# Side-chain replacements in a minibinder against a phage protein

The target was a phage protein, or possibly one domain of it: MFLKQSRLKPYPMRRFEKTVTEEGVVKEGYAKEAETVRLELWPASSKLQSEMYGERVNDILNANANKSATIKVKDGVCIDSPTEVTHRVISKKVYTYHQVLELERVRATRGR

The starting binder had 79 residues: DLRPFVRLGEDLLEDPDELTKKDVRAFVFDLAEYGKDIAGDLDGARSAAKRFLDRVPDSVLSAKEKRRILNEAMDRAAQ

Folding the sequences together gives this model.
Amino acid sequence: MFLKQSRLKPYPMRRFEKTVTEEGVVKEGYAKEAETVRLELWPASSKLQSEMYGERVNDILNANANKSATIKVKDGVCIDSPTEVTHRVISKKVYTYHQVLELERVRATRGR
Amino acid sequence: DLRPFVRLGEDLLEDPDELTKKDVRAFVFDLAEYGKDIAGDLDGARSAAKRFLDRVPDSVLSAKEKRRILNEAMDRAAQ
Repeated sequence: MFLKQSRLKPYPMRRFEKTVTEEGVVKEGYAKEAETVRLELWPASSKLQSEMYGERVNDILNANANKSATIKVKDGVCIDSPTEVTHRVISKKVYTYHQVLELERVRATRGR
Repeated sequence: DLRPFVRLGEDLLEDPDELTKKDVRAFVFDLAEYGKDIAGDLDGARSAAKRFLDRVPDSVLSAKEKRRILNEAMDRAAQ
């Protein structure tokens, strides 16, 4: 296996979910139960990422994960907090023996 | 920035006796694809892949095979 397991650290992860209220309104959120995902993180700084995201690139982390990790786009990850989702998965690219994710910091503008 | 991916190559080279042609080829192709898709630096990916291949024992891949694999990986990523 290419990915060195000792470089991976455990992070709490919460699944993205859609629910429908009794009034028929679709609500989006994260599952109450946290799971664990093992990641190696590094900041986004590539030329392509800077062109794609502009100033937002400062809010992007790249992550290596084992190919067997079940994490998906839109899932939340607790990186800067042991209990609260601070980042969400915005992209996933699968390689031969591992996968690479982009994680964007969740903005507080939708405070609830 | 290719360093997090190049770091995976450094980990592979820690045990060169366990290297196979298949794994080396897969790494070079993956690095090329990462260079295009994430790093936006295919020229940098070529250089990093060449440095990696130079450290792979010739008993695993001959110099000719190394050049072929590098060119194939870069050509495929550029498509």

All structures were computed, and every statement about binding is a prediction from a modelled interface, not a measurement.

## Round 1: D30T + K36Q

In binder helix 2, D30 lay against target Y95 and T96 and hydrogen-bonded to T96, including its backbone, while K36 grazed target L48. The pair was predicted to impair binding. No reliable pose emerged, perhaps because threonine could not reproduce the aspartate's bonds. The starting design remained the parent.

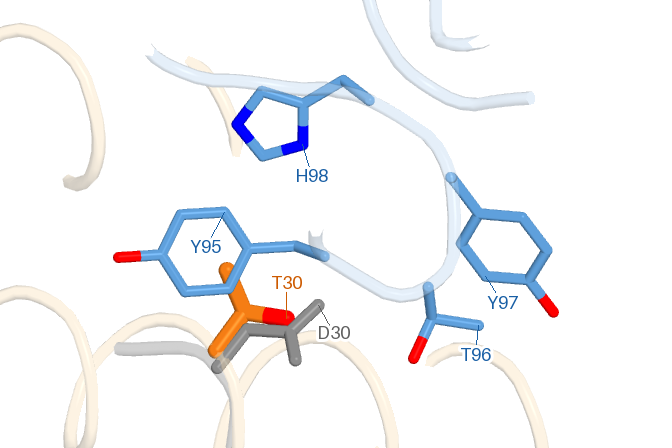
D30T near target Y95, T96, Y97 and H98, with the old side chain gray, the new one orange and the target's residues blue. The close-ups each come from a single predicted structure, whose polar contacts are dashed; only those that persist from model to model count as bonds in the text.

## Round 2: R7Y + D23N + I38F

Binder R7, in helix 1, formed a salt bridge with target E40 but crowded the like-charged target R7. In helix 2, D23 hydrogen-bonded to target Y97, and the I38 backbone to target S46.

The variant was expected to be a stronger binder and became the parent. Y7 rested against target R7, N23 kept its bond and added packing with Y97, and F38 kept its bond while reaching target Q49, N62, V100 and E102. Less repulsion and more buried surface could both have contributed.

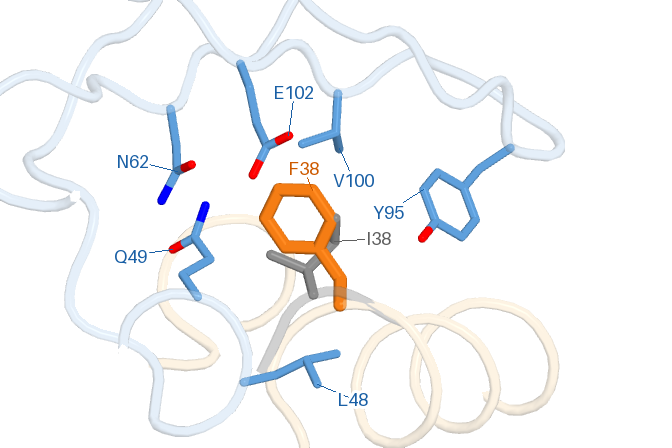
I38F among target Q49, N62, V100 and E102.

## Round 3: D30N

Binder D30, hydrogen-bonded to target T96, was replaced by its amide. This was predicted to destabilize the complex, and the parent stayed. N30 kept one bond to T96 but lost the one to its backbone, suggesting that this loop prefers a carboxylate's two acceptor oxygens.

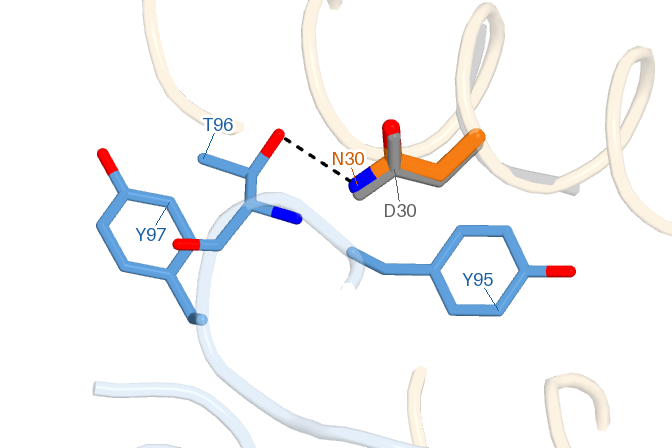
D30N beside target Y95, T96 and Y97.

## Round 4: F5M + F38Y

Binder F5, in helix 1, touched target Y95 and H98, and F38 occupied the patch around target V100. The replacements were predicted to be strongly deleterious and were dropped. M5 lost Y95, while Y38 traded target Q49 and N62 for K93 and Y95. Either the missing ring or a poorly accommodated hydroxyl could have been responsible.

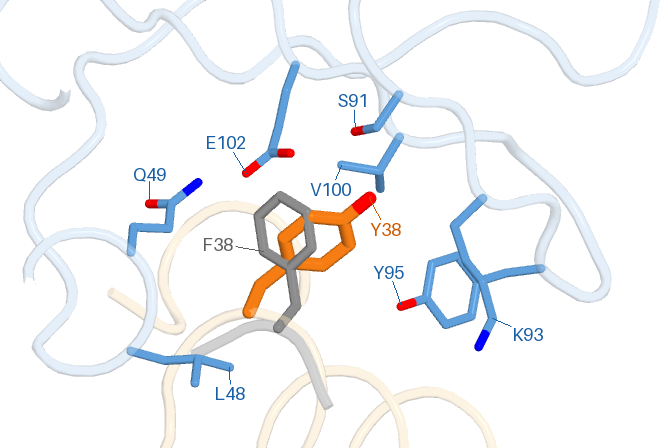
F38Y near target K93, Y95, V100 and E102.

## Round 5: L8F + D37H

Binder L8 contacted target H98, and D37 formed a salt bridge with target K93. The combination was predicted to be neutral, leaving the parent in place. F8 spread across target M1, F2, L3, Y97 and H98, whereas H37 lost the bridge and only brushed target L48. Gain and loss may have cancelled, or neither mattered much.

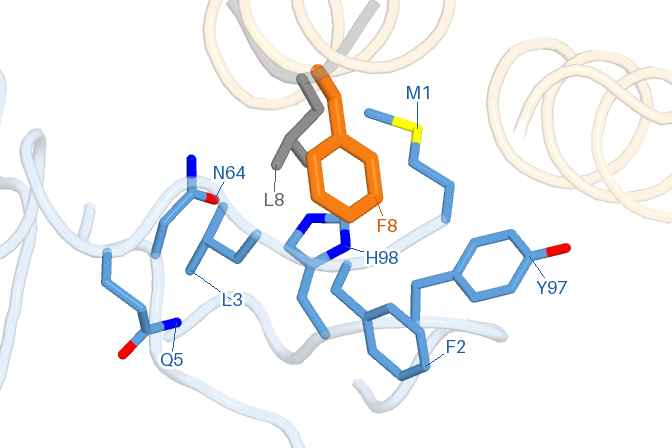
L8F beside target M1, F2, L3, Y97 and H98.

## Round 6: F5L + E18R + F38Y

Binder F5 and F38 sat against target Y95 and V100, respectively, while loop residue E18 had no lasting contact. A much weaker binder was expected, and it was set aside. The pose was too uncertain to assign contacts, but the same two phenylalanines had been replaced in round 4, suggesting that at least one mattered.

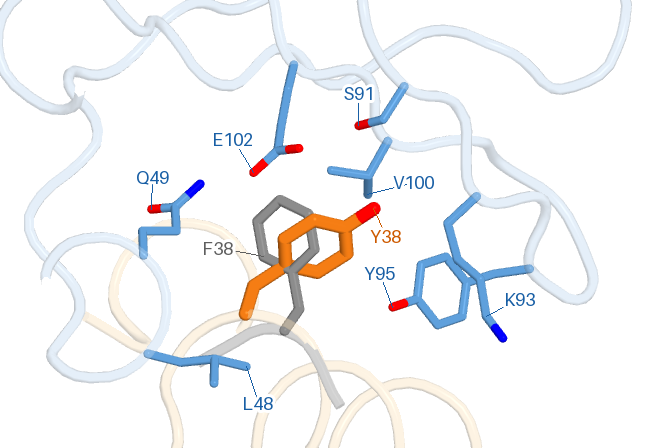
F38Y with target Q49, K93, Y95, V100 and E102.

## Round 7: Y34K + D37E + F38M

Along binder helix 2, Y34 touched target Y95, D37 paired with target K93, and F38 covered the V100 patch. Predicted binding was impaired, so the parent stood. K34 still met Y95, and E37 kept the bridge and added a hydrogen bond to Y95, but M38 reached only target L48. Losing two rings probably outweighed the extra bond.

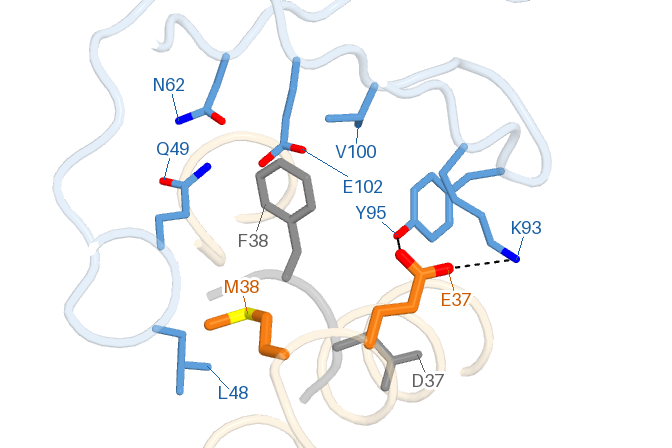
F38M and D37E near target L48, K93, Y95 and V100.

## Round 8: L12F + D30M

Binder L12 had no persistent partner, while D30 bonded to target T96. These replacements were predicted to destabilize the complex severely and were discarded. The binder shifted: M30 met target L3 and H98, F12 grazed target F2, and binder F5 left target Y95 and H98. Methionine could not supply the T96 bonds, which may have held the original orientation.

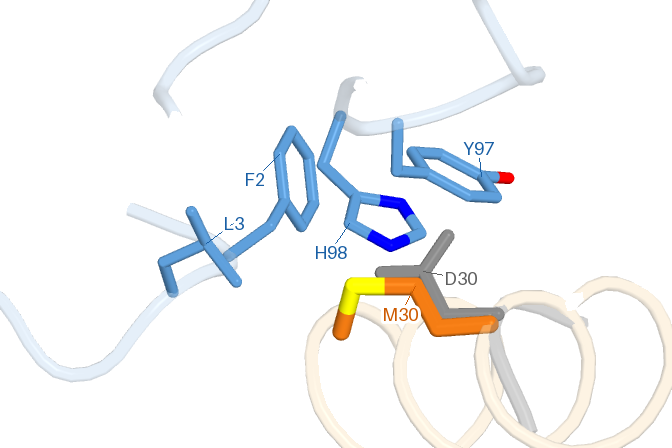
D30M near target F2, L3, Y97 and H98, with the old binder laid onto the new pose.

## Round 9: F5R + L8F + G40K

Binder F5 and L8 both contacted target H98, and loop residue G40 skimmed target L48. The trio was predicted to impair binding greatly and was not kept. No dependable pose was found. Since L8F had appeared in a neutral variant, suspicion fell on burying a charge at position 5 or losing glycine's flexibility.

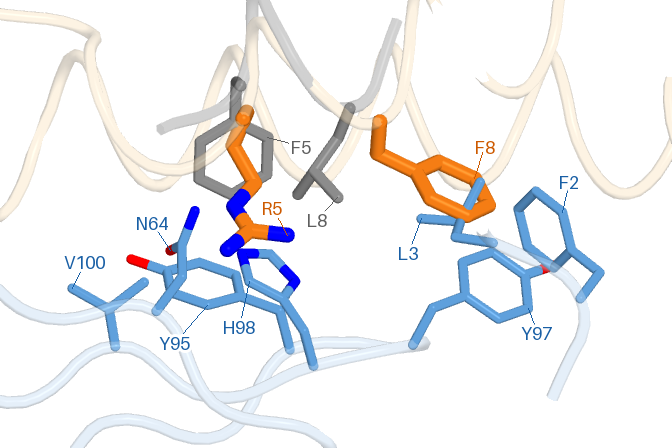
F5R and L8F near target L3, Y95 and H98, with the variant laid onto the earlier design's pose.

## Round 10: M74F

M74, in binder helix 4, made no regular target contact. Its replacement was predicted to be neutral, and the parent was retained. F74 also stayed off the interface, the likely reason, although binder F38 lost its backbone bond to target S46.

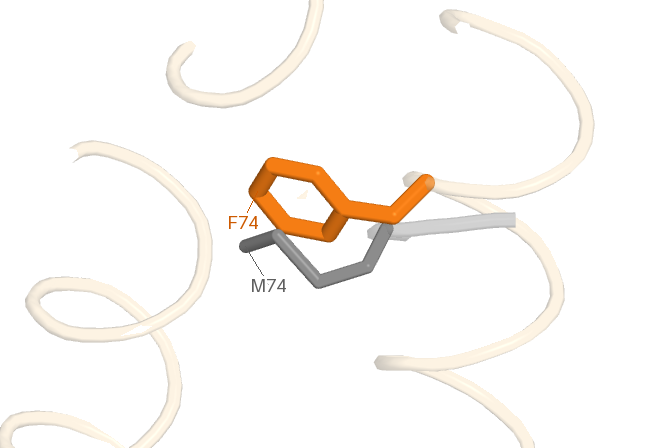
M74F, with no target residue close enough to be drawn.

## Round 11: L8G + E33D + F38L

Binder L8 touched target H98, E33 lay along target Y95 and formed a salt bridge with K93, and F38 filled the V100 patch. The result was expected to be a weaker binder and was not adopted. G8 made a backbone hydrogen bond with target F2, but D33 lost the bridge and L38 lost target Q49 and N62. The smaller residues apparently lacked reach.

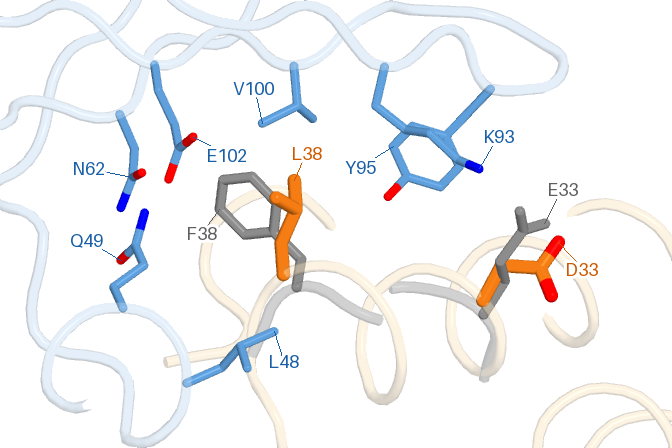
F38L and E33D near target K93, Y95, V100 and E102.

## Round 12: P4H + D17E

P4, early in binder helix 1, rested on target W42 and hydrogen-bonded through its backbone to target N64. Loop residue D17 had no stable contact.

The pair was predicted to improve binding greatly and became the parent. H4 kept both interactions, E17 remained free, and binder Y7 gained packing and a hydrogen bond with target E40. Histidine may have seated the helix better, but neither replacement was tested alone, and the contacts only partly explained so large a gain.

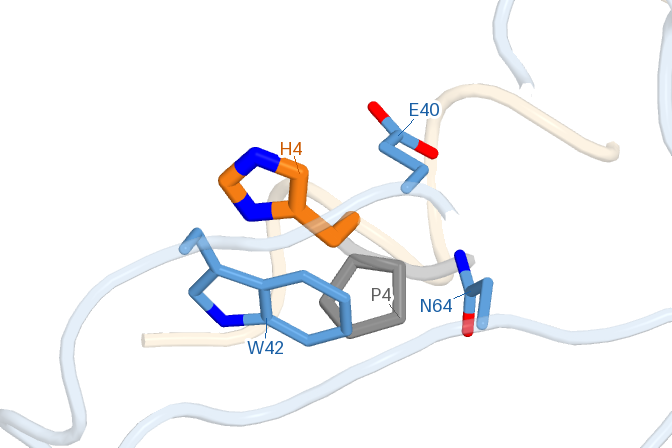
P4H beside target E40, W42 and N64.

## Round 13: E14D + E33V + F38L

Binder E14 and E33 formed salt bridges with target K4 and K93, respectively, and F38 spanned the V100 patch. The set was predicted to be deleterious and was dropped. Both bridges vanished, V33 touched only target Y95, and L38 kept its backbone bond but packed only against target E102. Any of these losses could have contributed.

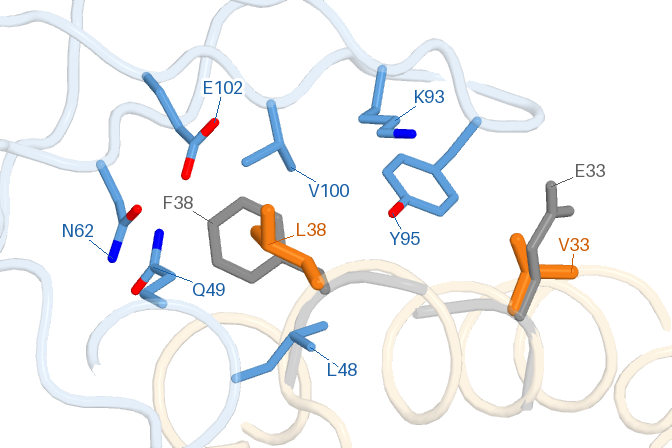
F38L and E33V near target K93, Y95, V100 and E102.

## Round 14: L8Y + D30Q

Binder L8 nestled against target L3 and H98, while D30 bonded to target T96. The variant was expected to bind far more weakly, so the parent stayed. Its placement was unresolved. Glutamine's added length and missing charge plausibly disrupted the T96 bonds, though the bulky tyrosine could have shared the blame.

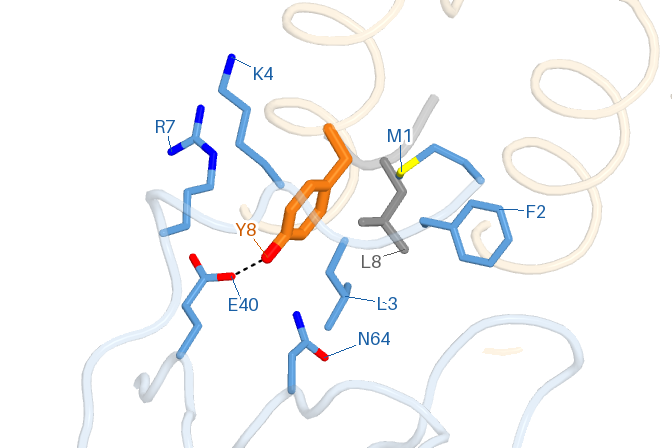
L8Y near target M1, F2, L3 and K4.

## Round 15: V6E

V6, in binder helix 1, had no consistent target partner. Predicted binding was essentially unchanged, and the replacement was not carried forward. E6 likewise made no lasting contact, which probably explained the tolerance.

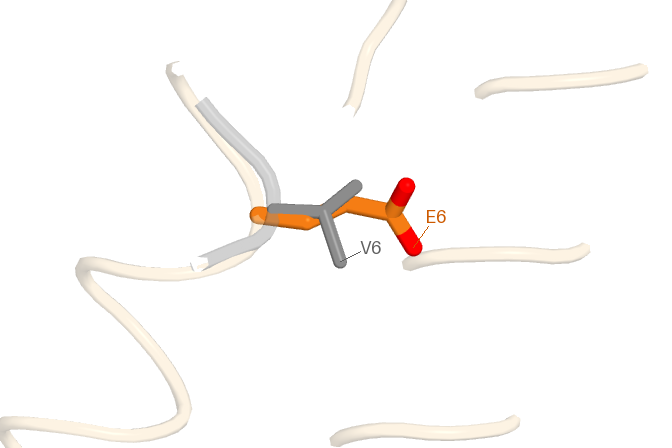
V6E, with no target residue near enough to be shown.

## Round 16: L8Q + E18M + A39L

Binder L8 contacted target L3 and H98, E18 brushed target M1, and A39 skirted target S46, K47 and L48. Together the replacements were predicted to destabilize the complex, and the parent stood. Q8 kept its neighbours and added a hydrogen bond to H98, M18 settled against M1, and L39 stayed peripheral. These contacts did not explain the decline, although burying a polar amide may have been costly.

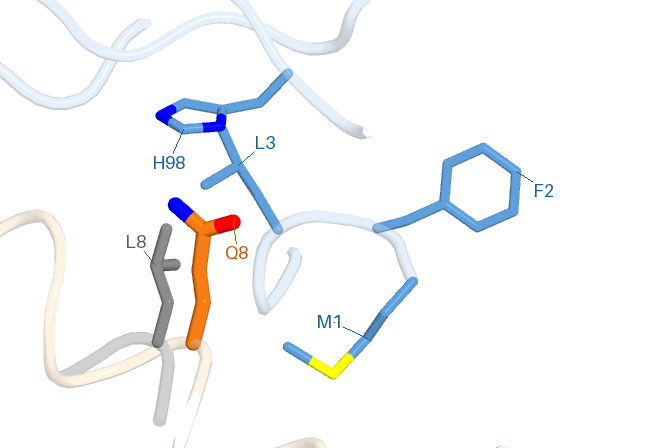
L8Q beside target M1, F2, L3 and H98.

## Round 17: D37F

In this parent, binder D37 only grazed target L48 and K93. Phenylalanine was predicted to be beneficial, and the variant became the parent. F37 made just a glancing contact with L48, so the contacts offered little explanation. Removing a charge that no longer had a firm partner may have helped.

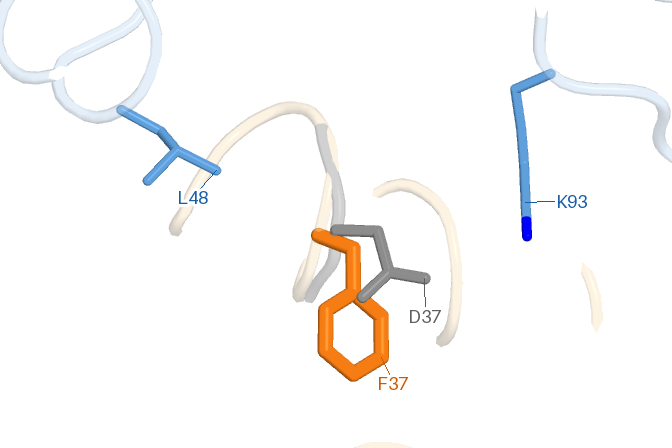
D37F near target L48 and K93.

## Round 18: Y34V

Binder Y34 lay against target Y95 and V100. Valine was predicted to impair binding sharply and was not kept. V34 held only Y95 and the pose moved, with binder F5 leaving target Y95 and H98 for W42, and binder Y7 losing its bond to target E40. The large ring apparently helped to position both helices.

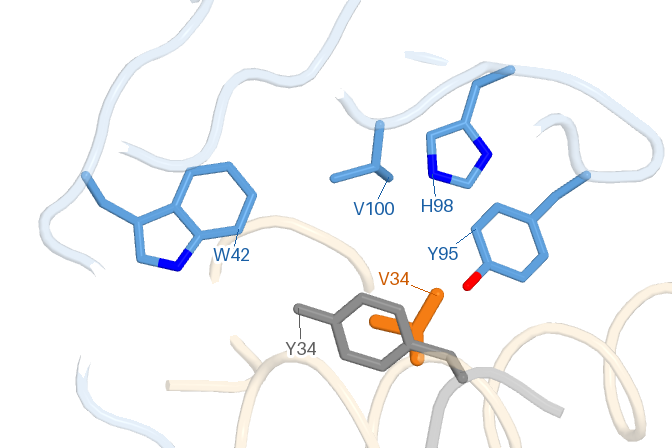
Y34V near target W42, Y95, H98 and V100.

## The resulting design

The best design came from round 17 and carried P4H + R7Y + D17E + D23N + D37F + I38F: DLRHFVYLGEDLLEDPEELTKKNVRAFVFDLAEYGKFFAGDLDGARSAAKRFLDRVPDSVLSAKEKRRILNEAMDRAAQ

Its interface was modelled with confidence, and it was expected to be a much stronger binder than the start.

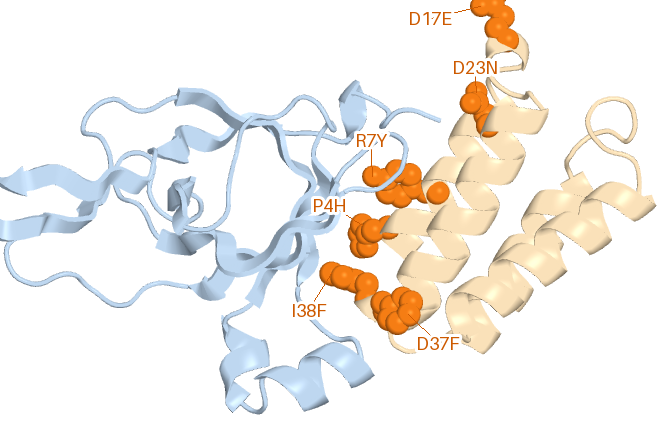
The whole final complex, with the target pale blue, the binder pale orange and the side chains that differ from the start as orange spheres.

## What the target wants

On binder helix 2, the predictions favored aspartate at 30 for bonding to target T96, tyrosine at 34 against target Y95 and V100, and phenylalanine at 38 across target Q49, N62, V100 and E102. Single replacements supported the first two, while the evidence for F38 came from combinations. Phenylalanine was preferred to aspartate at 37, and N23 met target Y97.

On helix 1, the favored design placed histidine at 4 against target W42, phenylalanine at 5 against Y95 and H98, an uncharged tyrosine at 7 by target R7 and E40, and a hydrophobic residue at 8 by L3 and H98. Binder E14 and E33 had the length to reach target K4 and K93, and binder D11 paired with target R7.

The predictions argued against replacing D30, even with asparagine, and against shrinking Y34. Less directly, they disfavored altering F5 or F38 and shortening the salt-bridging glutamates. Replacements at 6 and 74, which lacked steady target contact, offered no predicted gain.